# Substitutions in a minibinder against a Maribacter TonB-dependent receptor

The target was a TonB-dependent receptor from Maribacter, possibly a single domain of it.

Target sequence: MKQLLFVFLFVVFYNVSAQSNGVLSGKVLDAEIYNEPLLMASLSLKGTPWKAQTNFNGNFEITEVTPGRYTLQISFLGYETVEVPVEIKDGERLDVLQSLKAKSLPTLPASVVSAKEDYATDSQISGFKK

Starting binder sequence: SEEVAEELAENAFVALRKELAPFDREAQRRGEDPVGMTKDEVRDFVRDWMEENGVELPEEEEDRLVELVYPPYKIYNAALAADYAAERARQ

Co-folded model of the target and the binder:
């Protein structure tokens, strides 16, 4: 019993020290502006603390990611969120390329929309400029 | 509703970025800062954009929409300006 527990602990320590973290990197494009790079897009591995933002070239990098399967969530204000399944292998650098599209305009409720009220108003007189 | 106003503000922010993109690209090519719009200029854009979509909002709702669009625009524009400046420093 004690010898078996000792061997188990030793094997566990060796396995932990043999793993190396991976890197997830890539580029995010703006489908609304001719697939130009999308700055400040947010990237996260869902359910984890791993996050990044794109730079002005649309590039991002998430380092020190433990091997595993994740869902990469890519979001930006006014754009449809994209979710990409990814698998990070031991010591792997994985690259992704994603293009984001804008959300559709909402259907406005009648209470928000008002008819434009058109009536003649005096134009500003140039004599007010002093 | 608040959800509709937020969605509309998000669409307006996208539209604003699309409007400014060619000017910002030209500024980048010349080694200049991106176009920086004031809050009043963003309000004028939002009003014109809403009219193009056949909607005229009450003044209170227009103000609310501008308050939703201007802060993220200001943060985005500052990041873009910092990246343009970093690009110039590497040349």
């Amino acid at each position: 019993m004690k010898q078996l527990l000792f061997v188990f602990l030793f094997v566990v320590f060796y396995n932990v020290s043999a793993q190396s973290n991976g890197v997830l990197s890539g580029k995010v494009l703006d489908a609304e502006i001719y697939n130009e790079p999308l700055l400040m897009a947010s990237l996260s591995l869902k359910g984890t603390p791993w996050k990044a933002q794109t730079n002005f070239n649309g590039n991002f990098e998430i380092t020190e990611v433990t091997p595993g399967r994740y869902t990469l969530q890519i979001s930006f204000l006014g754009y449809e969120t994209v979710e990409v399944p990814v698998e990070i292998k031991d010591g792997e650098r994985l690259d992704v390329l994603q293009s984001l599209k804008a959300k559709s305009l909402p259907t406005l409720p009648a209470s928000v929309v008002s008819a434009k009220e058109d009536y003649a108003t005096d134009s500003q007189i140039s004599g007010f400029k002093k | 509703s608040e959800e509709v106003a937020e969605e509309l503000a998000e669409n307006a922010f996208v539209a604003l970025r699309k409007e400014l993109a060619p000017f910002d690209r030209e500024a980048q090519r010349r080694g200049e800062d991106p176009v920086g719009m004031t809050k009043d200029e963003v309000r004028d854009f939002v009003r014109d954009w809403m009219e193009e979509n056949g909607v005229e909002l009450p003044e209170e709702e227009e103000d609310r929409l501008v308050e939703l669009v201007y802060p993220p625009y200001k943060i985005y524009n500052a990041a873009l300006a910092a990246d343009y400046a970093a690009e110039r420093a590497r040349q």

All structures and binding effects here are computed estimates that only experiments could confirm.

## Trial 1: F13→V and R17→M

With F13→V and R17→M in its first helix, the binder was predicted to be a far looser partner. Binder F13 had rested against target F76 and L77, while R17 had formed a salt bridge with target D30, hydrogen-bonded to Y79 and touched F76. The variant could not be placed reliably on the target. Losing aromatic bulk and charge together probably removed an anchor, and the starting design was retained.

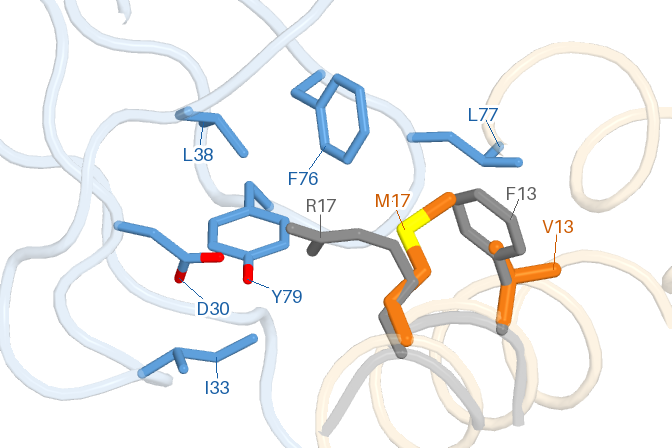
F13→V and R17→M near target D30, F76, L77 and Y79, with the variant laid onto the earlier pose (old side chains gray, new orange, target blue). Here and below, any dashes link polar atoms that lie close in one sampled model; the text follows the consensus of the predictions, so the two can differ.

## Trial 2: V4→L

The computed call for V4→L in helix 1 was a large gain. Valine had reached only target P109, whereas leucine also met P106 and V112. Binder loop residues G54 and E56 gained backbone hydrogen bonds with target S114 and V112, respectively, and binder N11 switched its backbone partner from target S104 to L105. In this background, the added nonpolar contact may have helped seat the segment. The variant became the best design so far.

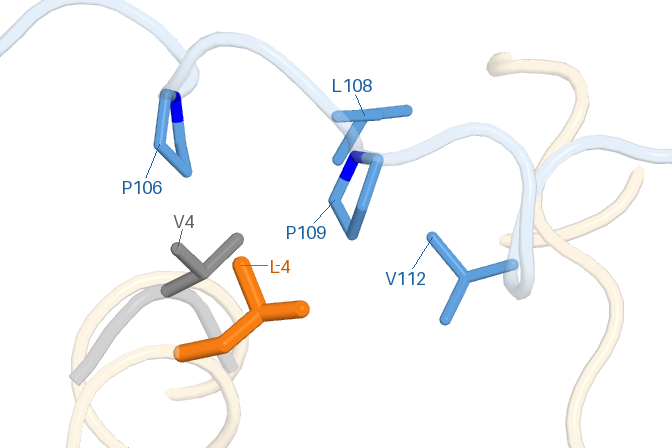
V4→L beside target P106, L108, P109 and V112.

## Trial 3: K18→I and R90→Q

K18→I with R90→Q was predicted to leave binding about the same as in the best design so far. In helix 1, isoleucine preserved lysine's contacts with target E32 and I33 but lost the E32 salt bridge, which thus appeared dispensable. Binder position 90, in helix 3, stayed clear of the target, and binder M37 newly touched target F128. Neither substitution was kept.

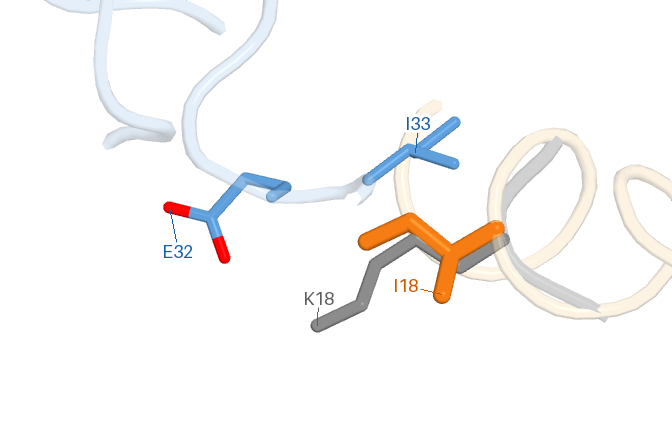
K18→I beside target E32 and I33, with the old binder laid onto the new pose.

## Trial 4: N11→Y and G36→E

The predicted affinity with N11→Y and G36→E trailed that of the best design so far. In helix 1, tyrosine spread across target K103 to P106 but lost asparagine's hydrogen bond to the L105 backbone. Binder loop position 36 remained off the interface. The ring may have displaced the target segment, since the binder's L4–P109, E7–P106 and G54–S114 contacts with it also disappeared. Both substitutions were discarded.

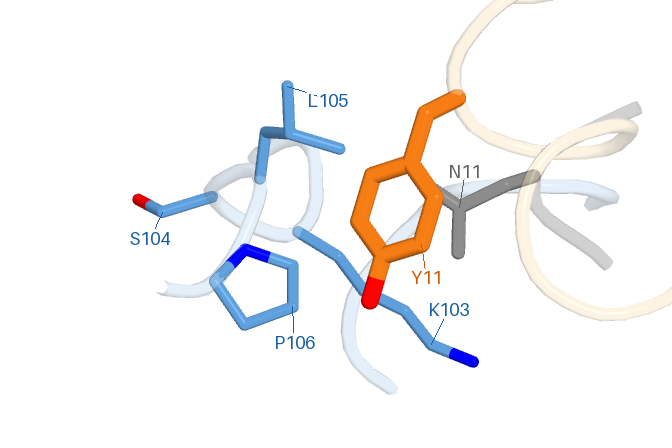
N11→Y beside target K103, S104, L105 and P106.

## Trial 5: E56→K and Y76→K

Given E56→K and Y76→K, the binder was expected to hold the target far more loosely. Binder K56 retained the loop's backbone bond to target V112 and its contact with S114. In helix 3, Y76 had lain against target L39 and F76, whereas lysine found no lasting partner. Uncovering that hydrophobic patch was the likelier cause, although neither substitution was tested alone. The pair was dropped.

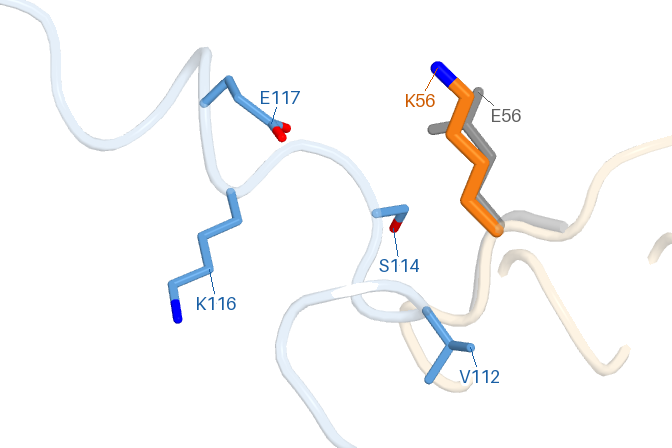
E56→K beside target V112, S114, K116 and E117.

## Trial 6: L8→M and L57→F

The modelled result for L8→M with L57→F was a loss. In helix 1, leucine had grazed target L105, P106 and L108, and methionine settled against L105 and P106. Binder loop position 57 touched target V112 before and after. These contacts did not explain the decline, and the pair was not kept.

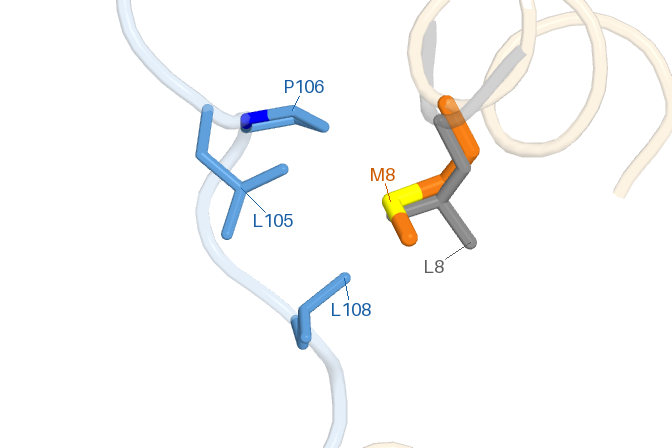
L8→M beside target L105, P106 and L108.

## Trial 7: E7→A and R90→A

E7→A with R90→A was predicted to make a tighter binder. In helix 1, alanine maintained glutamate's contact with target P106, while binder position 90 still lay away from the target. Binder N11 lost its hydrogen bond to target L105, so no added contact explained the gain. Alanine may have suited the nonpolar proline or stabilized the helices. Both substitutions entered the best design so far.

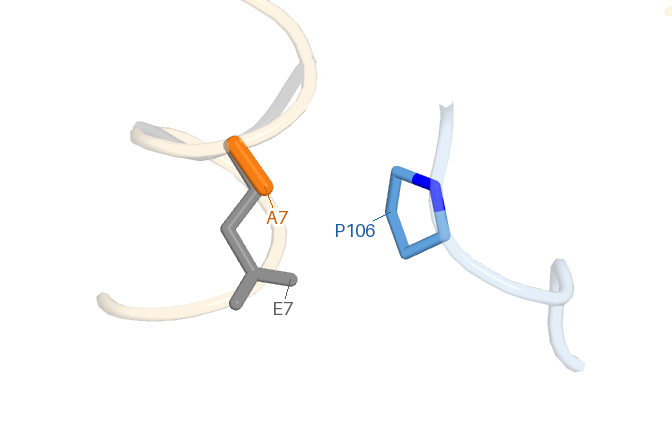
E7→A beside target P106.

## Trial 8: E56→S and D83→G

The computed affinity with E56→S and D83→G exceeded that of the best design so far. Serine preserved the loop's contacts with target V112 and S114. In helix 3, glycine only brushed target F56, giving up aspartate's packing and backbone hydrogen bond there, while binder I75 gained contact with target M40. Removing either acidic side chain may have eased the fit. Both substitutions were carried forward.

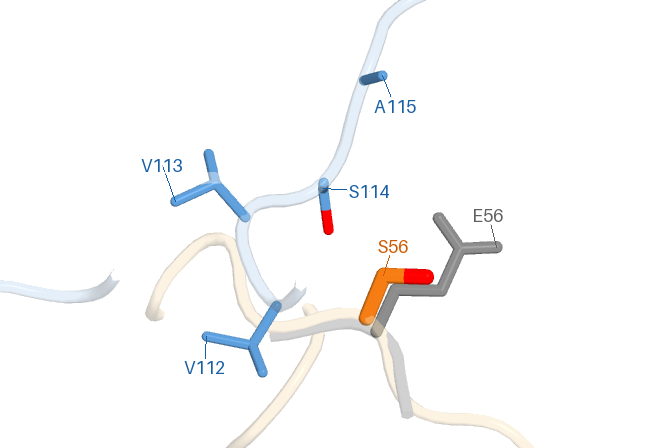
E56→S beside target V112, V113, S114 and A115.

## Trial 9: F13→E

With F13→E in helix 1, the target was predicted to find the binder a looser partner. Phenylalanine had covered target F76 and L77, but glutamate only skimmed L77. A carboxylate was probably a poor match for this hydrophobic surface, despite added contacts from binder N11 and R17 to target L105 and Y79, respectively. F13 was retained.

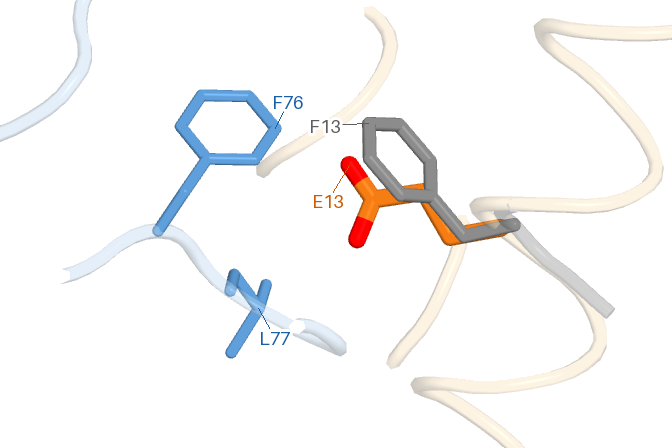
F13→E beside target F76 and L77.

## Trial 10: L4→F and I75→V

The computed call for L4→F with I75→V was essentially no change. Binder F4 added target P106 and L108 to leucine's partners, P109 and V112, and binder N11 hydrogen-bonded to the target backbone at S104 and L105. In helix 3, the shorter V75 largely withdrew from target M40. The effects may have cancelled or each been small, and neither substitution was adopted.

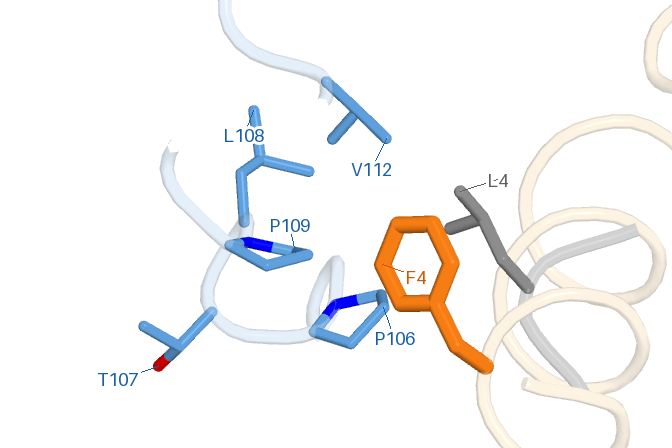
L4→F beside target P106, T107, L108, P109 and V112.

## Trial 11: E10→A and G83→P

E10→A with G83→P was predicted to loosen binding. In helix 1, alanine still touched target L77 but lost glutamate's G78 contact and K103 salt bridge. Binder P83 pressed against target F56, while binder Y84 lost contact with it. The missing charge pair or proline's tendency to distort helices could have been responsible. The pair was rejected.

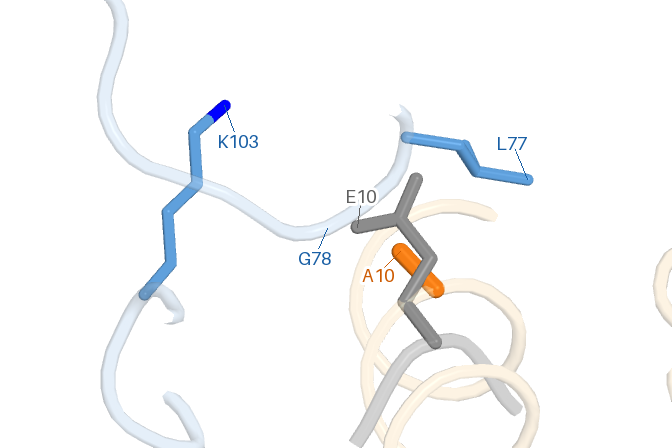
E10→A beside target L77, G78 and K103.

## Trial 12: V14→F and Y84→R

The modelled affinity with V14→F and Y84→R fell below that of the best design so far. In helix 1, valine had fitted against target G78 and Y79, whereas phenylalanine left G78 and met E32, Y79 and A102. Binder K18 lost its contact and salt bridge with E32, suggesting crowding. Binder R84 touched target F56 as tyrosine had, so its share was unclear. Neither substitution was kept.

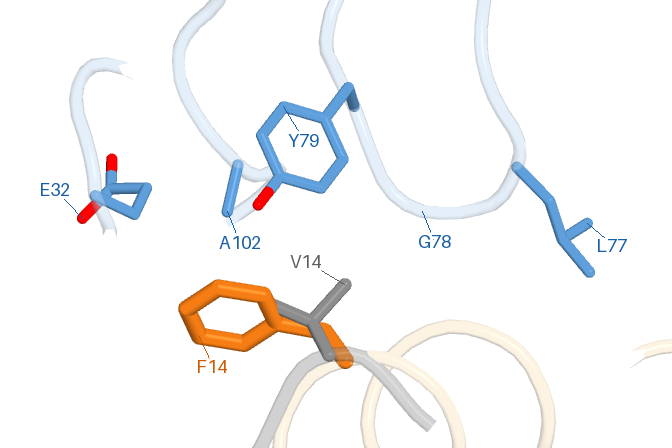
V14→F beside target E32, L77, G78, Y79 and A102.

## Trial 13: L80→M

With L80→M in helix 3, the binder was expected to be an essentially unchanged partner. Leucine had leaned on target F56, whereas methionine lightly touched both L39 and F56. This site seemed to tolerate either nonpolar side chain, and L80 stayed.

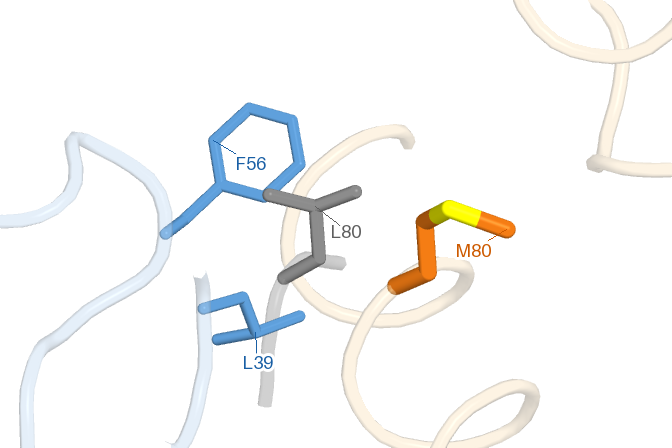
L80→M beside target L39 and F56.

## Trial 14: L4→V and R25→K

The prediction for L4→V with R25→K, both in helix 1, was no appreciable change. Lysine kept arginine's salt bridge with target E36, though not its packing. Valine held target P109 but lost V112, while binder L8 gained contact with target L108. Leucine's advantage in trial 2 therefore seemed to depend on the surrounding sequence. The pair was not adopted.

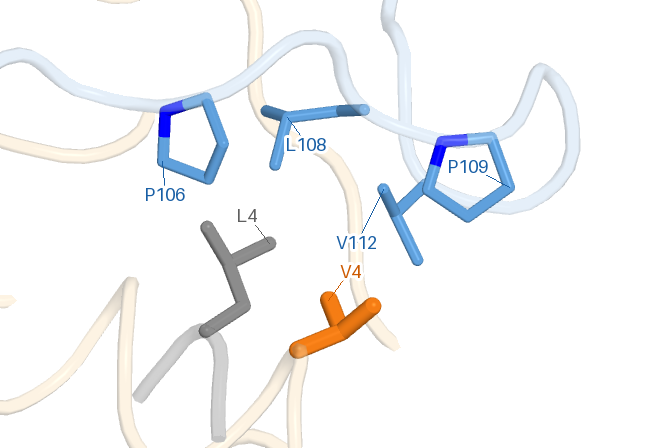
L4→V beside target P106, L108, P109 and V112.

## Trial 15: A21→S

A21→S in helix 1 was predicted to make the binder neither tighter nor looser. Both small side chains sat against target I33, and the hydroxyl added no hydrogen bond to the target. A21 was retained.

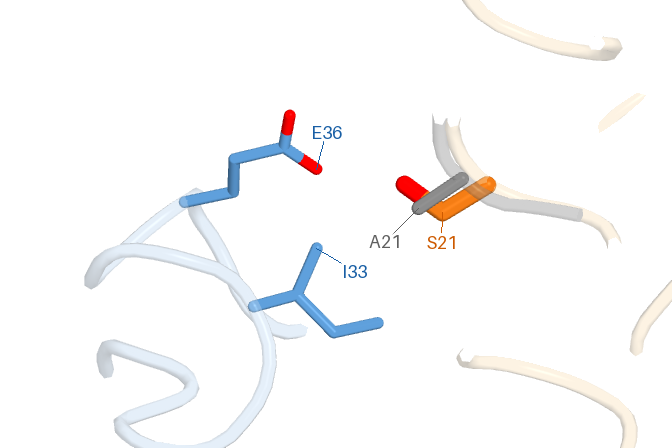
A21→S beside target I33 and E36.

## Trial 16: L4→E and Y84→Q

The expected affinity with L4→E and Y84→Q trailed that of the best design so far. Binder E4 lost leucine's contacts with target P109 and V112 and only grazed L108. Binder Q84 still touched target F56, and binder E87 gained a hydrogen bond to target N57. A charge beside the nonpolar segment was the more plausible cause, though it was not isolated. Both substitutions were discarded.

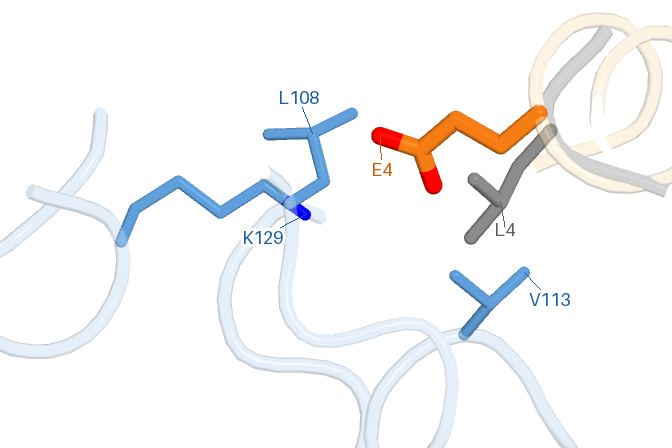
L4→E with target L108, V113 and K129, the old binder laid onto the new pose.

## Trial 17: S56→N and E87→Q

With S56→N and E87→Q, the binder was predicted to hold the target about as well as before. Asparagine maintained the loop's backbone bond to target V112 and contact with S114, consistent with an interaction led by the main chain. In helix 3, Q87 touched target F56 more lightly than glutamate had. Neither substitution was kept.

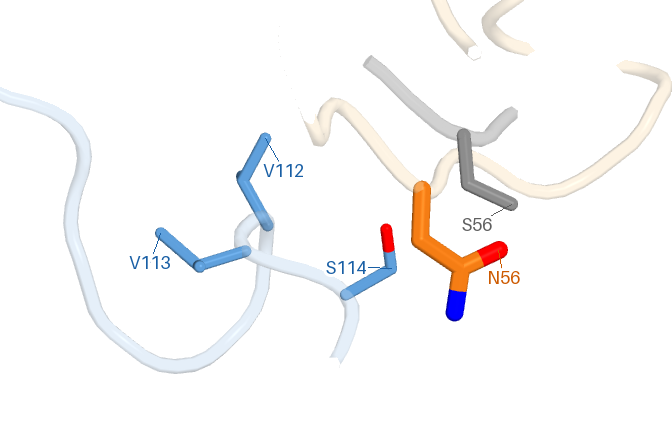
S56→N beside target V112, V113 and S114.

## Final design and target preferences

The best design overall came from trial 8 and carried V4→L, E7→A, E56→S, D83→G and R90→A. It was predicted to bind far better than the starting design, with a confidently modelled interface.

Final binder sequence: SEELAEALAENAFVALRKELAPFDREAQRRGEDPVGMTKDEVRDFVRDWMEENGVSLPEEEEDRLVELVYPPYKIYNAALAAGYAAERAAQ

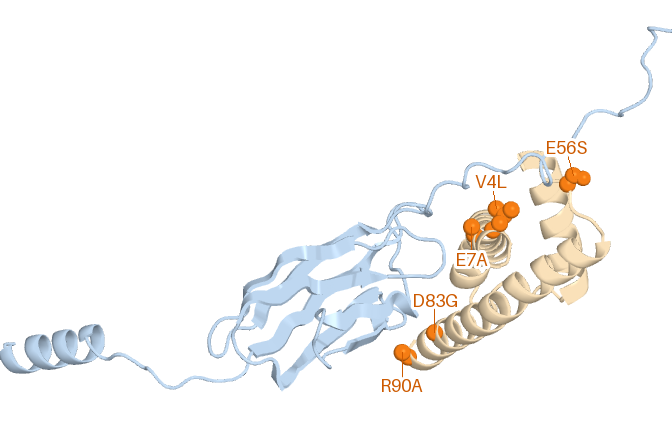
The final complex, with the target pale blue, the binder pale orange and side chains that differ from the start as orange spheres.

The predictions favored aromatic residues at binder positions 13 and 76, covering target L39, F76 and L77. Around them, the modelled interface paired binder R17 with target D30 and binder E10 with target K103, with compact V14 against target G78 and Y79. The target segment from L105 to S114 suited a nonpolar residue at binder position 4 and backbone hydrogen bonds from binder positions 54 and 56. Small residues at binder positions 7, 56 and 83 accompanied gains, always in paired substitutions, while positions 18, 21, 25 and 80 tolerated the replacements tried.

The predictions disfavored glutamate at binder position 13. With less certainty, because other substitutions came with them, they also disfavored a charge at 4 or 76, large rings at 11 or 14, proline at 83, and removal of the charges at 10 and 17.